# Nanobody edits against a HicB-like antitoxin

The target is a HicB-like antitoxin domain-containing protein from Alphaproteobacteria: MKRRYPAIIDREGAVFGIHFPDFPGCVSVGSSVEEAIDNGAEALSGHIALMTADRDPLPAATPLERIERDPEIDIVLATLVEVVVPGPVKRINVTLDESLIEEIDAVAKNRSGFLANAARAALGRHRKEA

The starting nanobody, numbered sequentially like the target: QVQLQESGGGLVQPGGSLRLSCAASGRIFGNYAMSWFRQAPGKEREFVATANWFTGETFYADSVQGRFTVSRDNAKNTVYLQMNSLKPEDTAVYYCAIAAQLSPYSARRYWGQGTQVTVSS

This is the structural model for those sequences.
Amino acid sequence: MKRRYPAIIDREGAVFGIHFPDFPGCVSVGSSVEEAIDNGAEALSGHIALMTADRDPLPAATPLERIERDPEIDIVLATLVEVVVPGPVKRINVTLDESLIEEIDAVAKNRSGFLANAARAALGRHRKEA
Amino acid sequence: QVQLQESGGGLVQPGGSLRLSCAASGRIFGNYAMSWFRQAPGKEREFVATANWFTGETFYADSVQGRFTVSRDNAKNTVYLQMNSLKPEDTAVYYCAIAAQLSPYSARRYWGQGTQVTVSS
Repeated sequence: MKRRYPAIIDREGAVFGIHFPDFPGCVSVGSSVEEAIDNGAEALSGHIALMTADRDPLPAATPLERIERDPEIDIVLATLVEVVVPGPVKRINVTLDESLIEEIDAVAKNRSGFLANAARAALGRHRKEA
Repeated sequence: QVQLQESGGGLVQPGGSLRLSCAASGRIFGNYAMSWFRQAPGKEREFVATANWFTGETFYADSVQGRFTVSRDNAKNTVYLQMNSLKPEDTAVYYCAIAAQLSPYSARRYWGQGTQVTVSS
């Protein structure tokens, strides 16, 4: 599945930077706009891969027209960068024993991520036993 | 407030190797990228390599791909640039930079002082 996220490209002399408003800390650089975008897209893919491994949900994309400008930055371009993301997810409601929920919260960054990993492990065991 | 100090530059013969270091001091919070740029006399500063601190991903300019390697030591807050098979065209002042996102819409780069690398016979 492909998604598009806004990116902000800035310039400092002959150096170009790129960052993604929806992904704090996802930054890169280059010697041209094209190189910064290429490096930024790969950085975004890696950032998403780590979030996916941690079972963190991906943020919704901020629309380009809502991008705020920092007057202290020489912004060259705000554009959409396309990235491949995991397949769609659905939000569901579940009822669990209260003490189990507390145990999960004590060890997991993300309740949903913990449950998804556990379900995949159980499904893997089920296939082998069936 | 971040300060960067490069070291390890010097004079080397073509085909030789050097290892540059960039030590960061001060408080760096959140995710960032550490990068190497270089500037030869009379030329613009150009990208060499970057390492994303969070993902560990590394990227290289075409001109150095396969010859230069970026690595890092998290305990020392230091990034390294291993430069092998050096050529006269690699002669430049090498700069370390940190690219950090300060807010969703604001990012800054912090630069070191630079270290001279000279490749000549």

All structures and binding outcomes here are computed rather than measured.

## A99→Y and R109→F

What do two aromatic side chains do in the binder's CDR3?

Result: The predicted effect is strongly positive, and this mutant becomes the best design so far. A99 touches only target V27, whereas tyrosine lies across the strand residues D10, G17, I18, V27 and V29 and hydrogen-bonds to D10 and H19. F109 gives up arginine's salt bridges to target D10 and E12 but covers E12, V15, F16, G17 and V29. The rings probably fill space over side-chain-free G17, though their contributions cannot be separated.

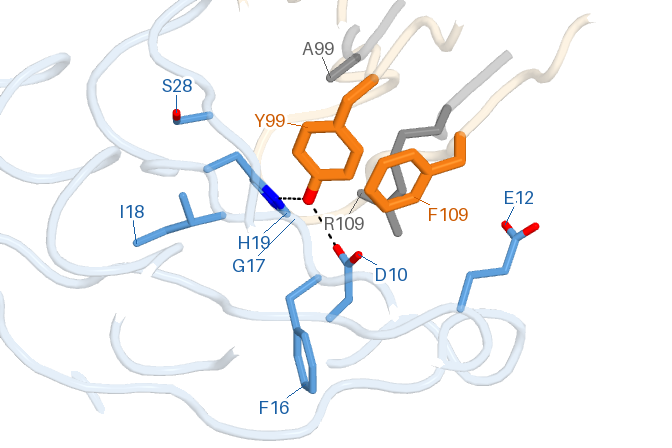
A99→Y and R109→F near target D10, E12, G17 and H19, with old side chains gray, new ones orange and target residues blue. In every panel, a dashed line is a polar contact in that particular model; some don't hold up in repeat predictions, and the text doesn't count them.

## Y99→W

How does a larger ring fare at binder position 99?

Result: It comes out far behind in the prediction. Tryptophan still covers target D10, G17, V27 and V29 and bonds to the I18 backbone, but tyrosine's hydrogen bonds to D10 and H19 disappear. This single edit suggests that the hydroxyl and ring shape matter more than bulk.

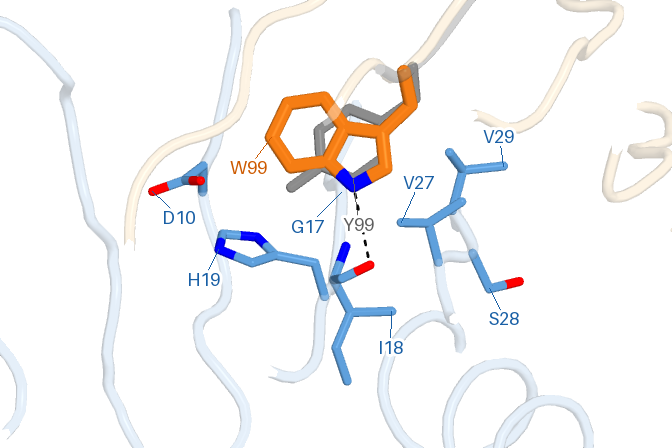
Y99→W beside target D10, G17, I18 and H19.

## A33→F

What follows from enlarging this small CDR1 residue?

Result: The edit is predicted to be strongly deleterious. Alanine grazes target V27, while phenylalanine rests on V27, S28 and V29. However, binder F37 and F47 lose target V29, and binder N31 loses target G25. The ring may crowd its neighbours off the surface.

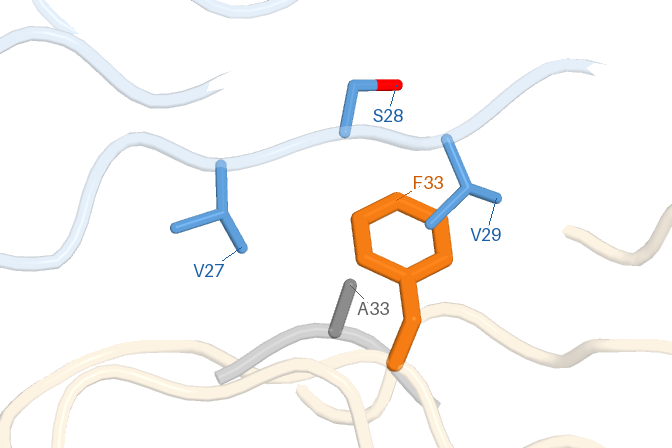
A33→F beside target V27, S28 and V29.

## F54→L and Y99→S

What if a CDR2 ring and a CDR3 ring both give way to smaller side chains?

Result: The predicted effect is strongly negative. L54 keeps target H47 but loses L50 on the same helix. S99 only skims the target's V27–V29 strand, suggesting that a hydroxyl this close to the backbone cannot reach D10 and H19. Either edit may contribute.

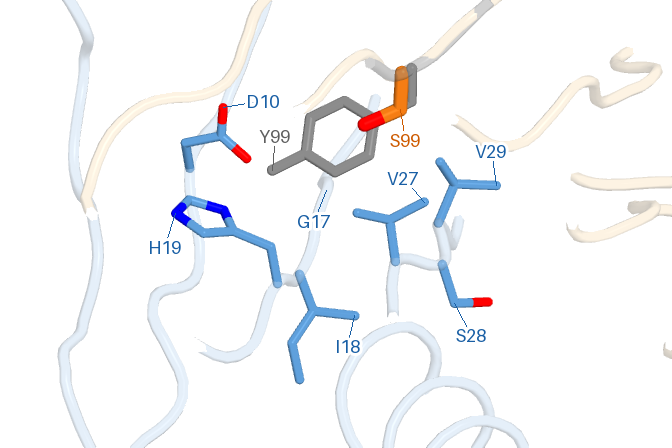
Y99→S with target D10, H19, V27 and V29.

## Y99→K and F109→R

How do two positive CDR3 charges fare near the target's acidic D10 and E12?

Result: This mutant falls far behind in the prediction. Both rings are gone from the target's strands, and no reliable binding arrangement emerges, so the new contacts are unknown. Opposite charge alone seems a poor substitute.

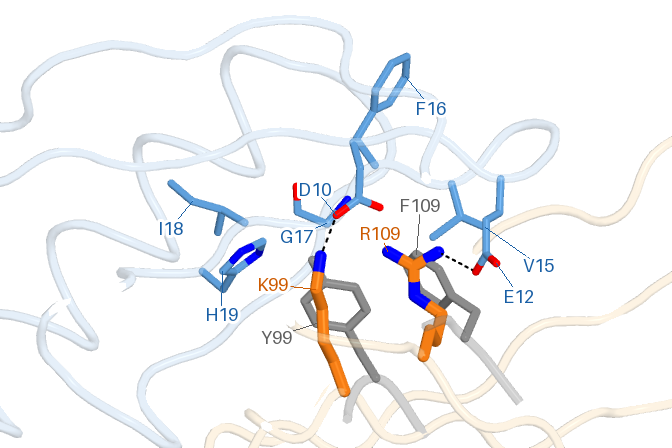
Y99→K and F109→R with target D10, E12, G17 and H19.

## P104→S

What happens when this CDR3 proline becomes serine?

Result: The edit is predicted to be neutral and is not kept. Proline sits against target P21, which serine only brushes. Binder S106 gains a backbone hydrogen bond to target H19, while binder R108 loses its salt bridge to target E72. These shifts may offset each other.

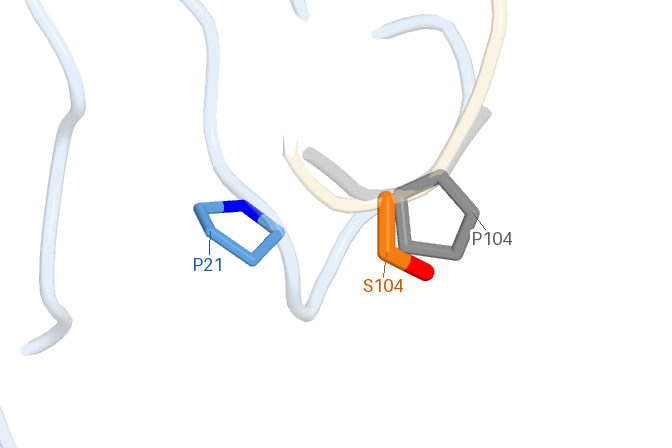
P104→S near target P21, with the old binder laid onto the new pose.

## T55→L and Y99→T

How does the binder respond to leucine in CDR2 and threonine in CDR3?

Result: The pair is predicted to be strongly deleterious. T55 rests on the target helix at G46, H47 and L50, contacts that leucine loses. T99 retains target V27 and V29 but lacks tyrosine's hydrogen bonds. Both sites suffer, so neither takes sole blame.

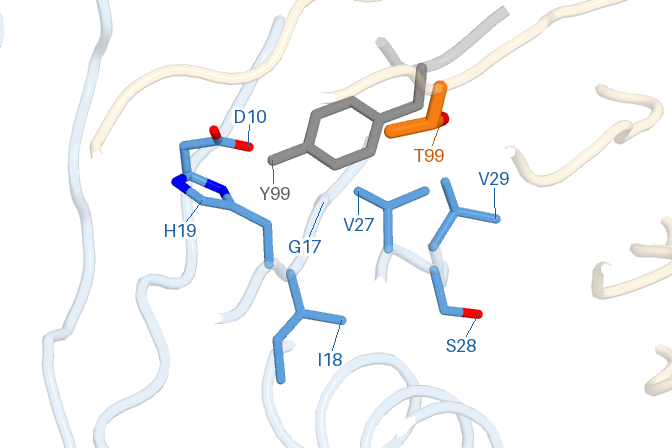
Y99→T with target D10, H19, V27 and V29.

## E57→Q

What does exchanging an acid for an amide do in CDR2?

Result: The mutant comes out ahead in the prediction and becomes the best design so far. Glutamate hardly meets the target helix, whereas glutamine hydrogen-bonds to the backbone of target E42. Binder F59 also gains target A43, and the backbones of binder P104 and S106 bond to target H19. The amide probably helps by supplying a donor and removing a negative charge near E42.

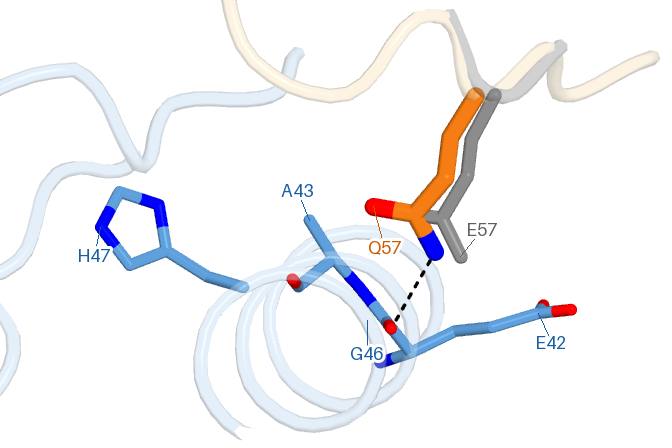
E57→Q beside target E42, A43, G46 and H47.

## F59→H and F109→T

What if these CDR2 and CDR3 phenylalanines turn polar?

Result: A large negative effect is predicted. H59 gains a hydrogen bond to target E42 but loses A43. T109 merely grazes target E12, abandoning the strand surface that phenylalanine covers. That lost packing is a plausible cause, though the edits are not tested separately.

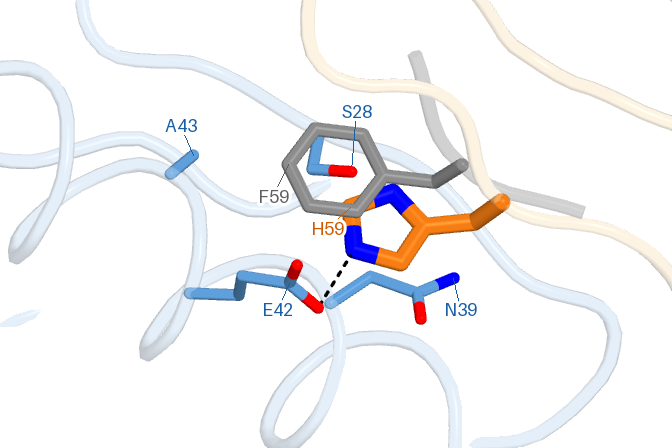
F59→H beside target N39, E42 and A43.

## F59→L and Y99→N

How do leucine in CDR2 and asparagine in CDR3 compare with the rings they replace?

Result: They come out far behind in the prediction. L59 keeps target N39 and E42 but loses A43. N99 touches only target V29 and, although polar, appears too short to reproduce tyrosine's hydrogen bonds.

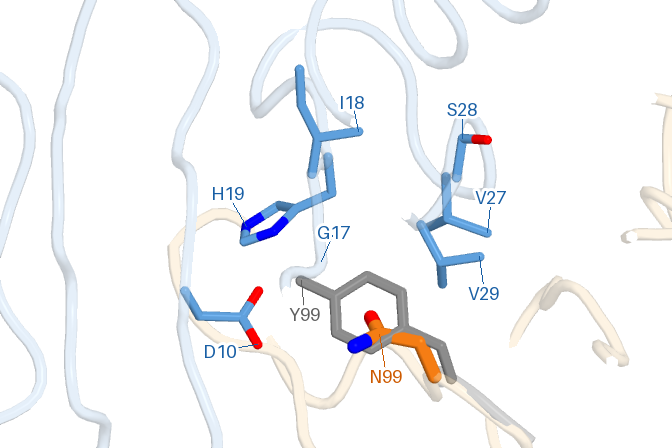
Y99→N with target D10, H19 and V29.

## Q57→E and Y99→I

What follows from restoring the CDR2 acid and placing isoleucine in CDR3?

Result: The predicted effect is large and negative. E57 touches target G46 but loses the bond to the E42 backbone, undoing a favorable edit. I99 contacts only target V29 and offers no polar group to D10 or H19.

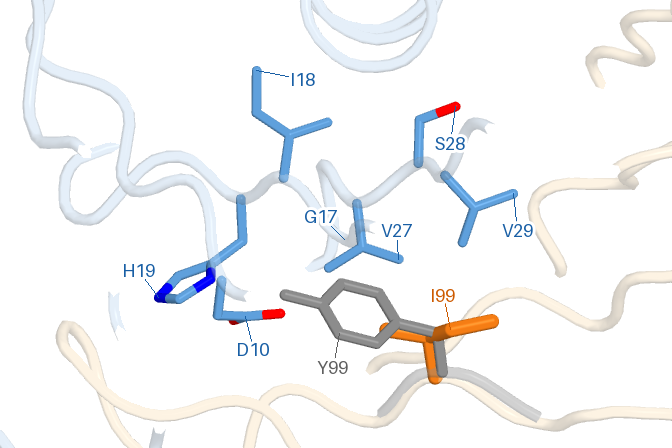
Y99→I with target D10, H19 and V29.

## N31→D and Y99→V

How does an acid in CDR1 combine with valine in CDR3?

Result: This mutant is predicted to be deleterious. D31 touches target G25 just as asparagine does. V99 keeps target V27 and V29 but loses tyrosine's hydrogen bonds, and binder N52 releases the target's V27 backbone. The contacts do not explain why this setback is milder than that of the T99 mutant.

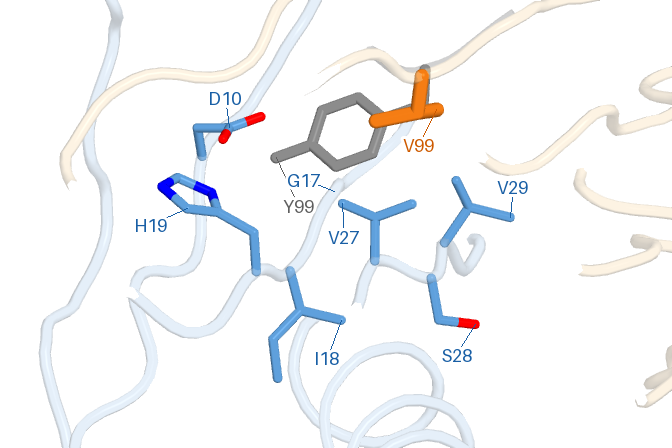
Y99→V with target D10, H19, V27 and V29.

## Q57→N and F109→L

What happens with a shorter CDR2 amide and a non-aromatic hydrophobe in CDR3?

Result: The prediction puts this mutant far behind. N57 loses the hydrogen bond to the target's E42 backbone. L109 retains target E12 and V15 but misses F16, G17 and V29. Reach may matter at both positions.

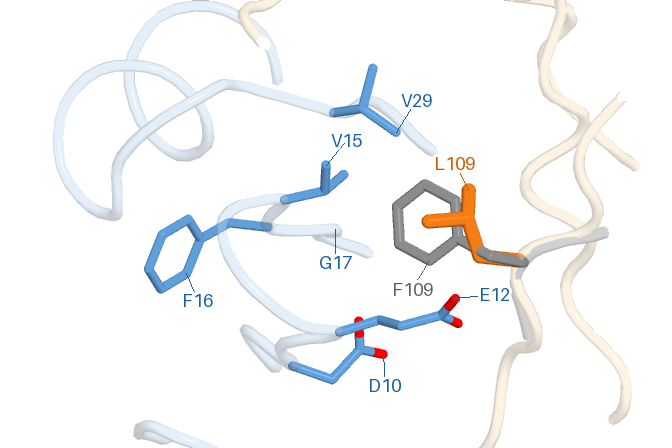
F109→L with target E12, V15, G17 and V29.

## G30→S and F54→I

What do serine in CDR1 and isoleucine in CDR2 change?

Result: The pair is predicted to be beneficial, giving a new best design so far. Neither glycine nor serine at binder position 30 touches the target consistently. I54 keeps target H47 and trades L50 for the loop residue G25, while binder T55 also leaves target L50. Isoleucine may fit better there, or serine may steady CDR1, but the contacts do not settle it.

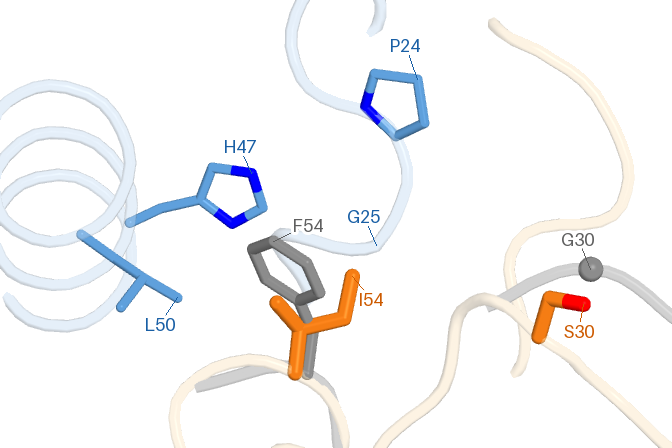
G30→S and F54→I with target P24, G25, H47 and L50.

## Q57→E and Y99→R

How does glutamate in CDR2 fare alongside arginine in CDR3?

Result: The predicted effect is negative. R99 forms a salt bridge with target D10 and covers G17, V27 and V29, but loses tyrosine's bonds to H19 and the I18 backbone. E57 again lacks the bond to target E42. Any gain from the salt bridge appears insufficient to cover these losses.

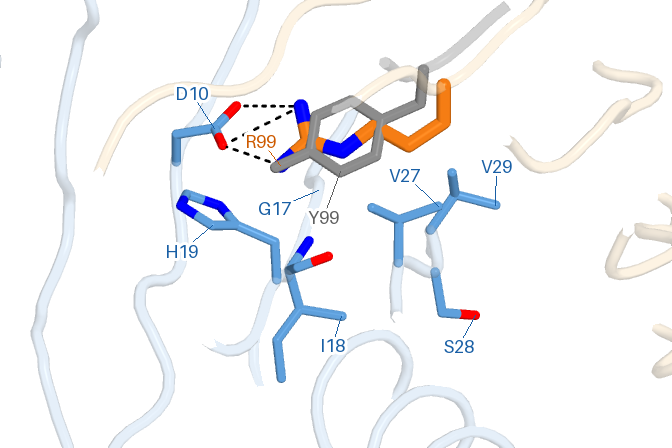
Y99→R with target D10, G17, I18 and H19.

## The resulting design

The best design overall carries G30→S, F54→I, E57→Q, A99→Y and R109→F. It comes out far ahead of the start in the prediction, with a confidently modelled interface.

Its sequence: QVQLQESGGGLVQPGGSLRLSCAASGRIFSNYAMSWFRQAPGKEREFVATANWITGQTFYADSVQGRFTVSRDNAKNTVYLQMNSLKPEDTAVYYCAIYAQLSPYSARFYWGQGTQVTVSS

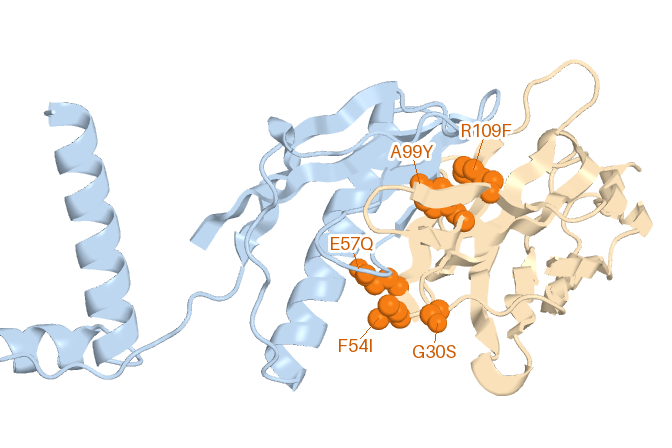
The whole final complex, with the target pale blue, the binder pale orange and side chains that differ from the start as orange spheres.

## What this target wants

The predictions favor aromatic coverage of the target's strands around G17 and V29. Binder position 99 does best with tyrosine, which combines packing with hydrogen bonds to target D10 and H19. Phenylalanine is favored at binder position 109, although it is never varied alone.

Along the target helix, the predictions favor binder Q57, a neutral donor long enough to reach the E42 backbone. Binder I54, T55 and F59 cover the nearby surface, with less certain individual value. The interface also retains binder F37 and F47 against target V29, Y105 against target I8, P21 and I67, and R108 paired with target E72.

The predictions argue against a bulky ring at binder position 33, an acid at 57, and exchanging the rings at 99 and 109 for short or positively charged side chains.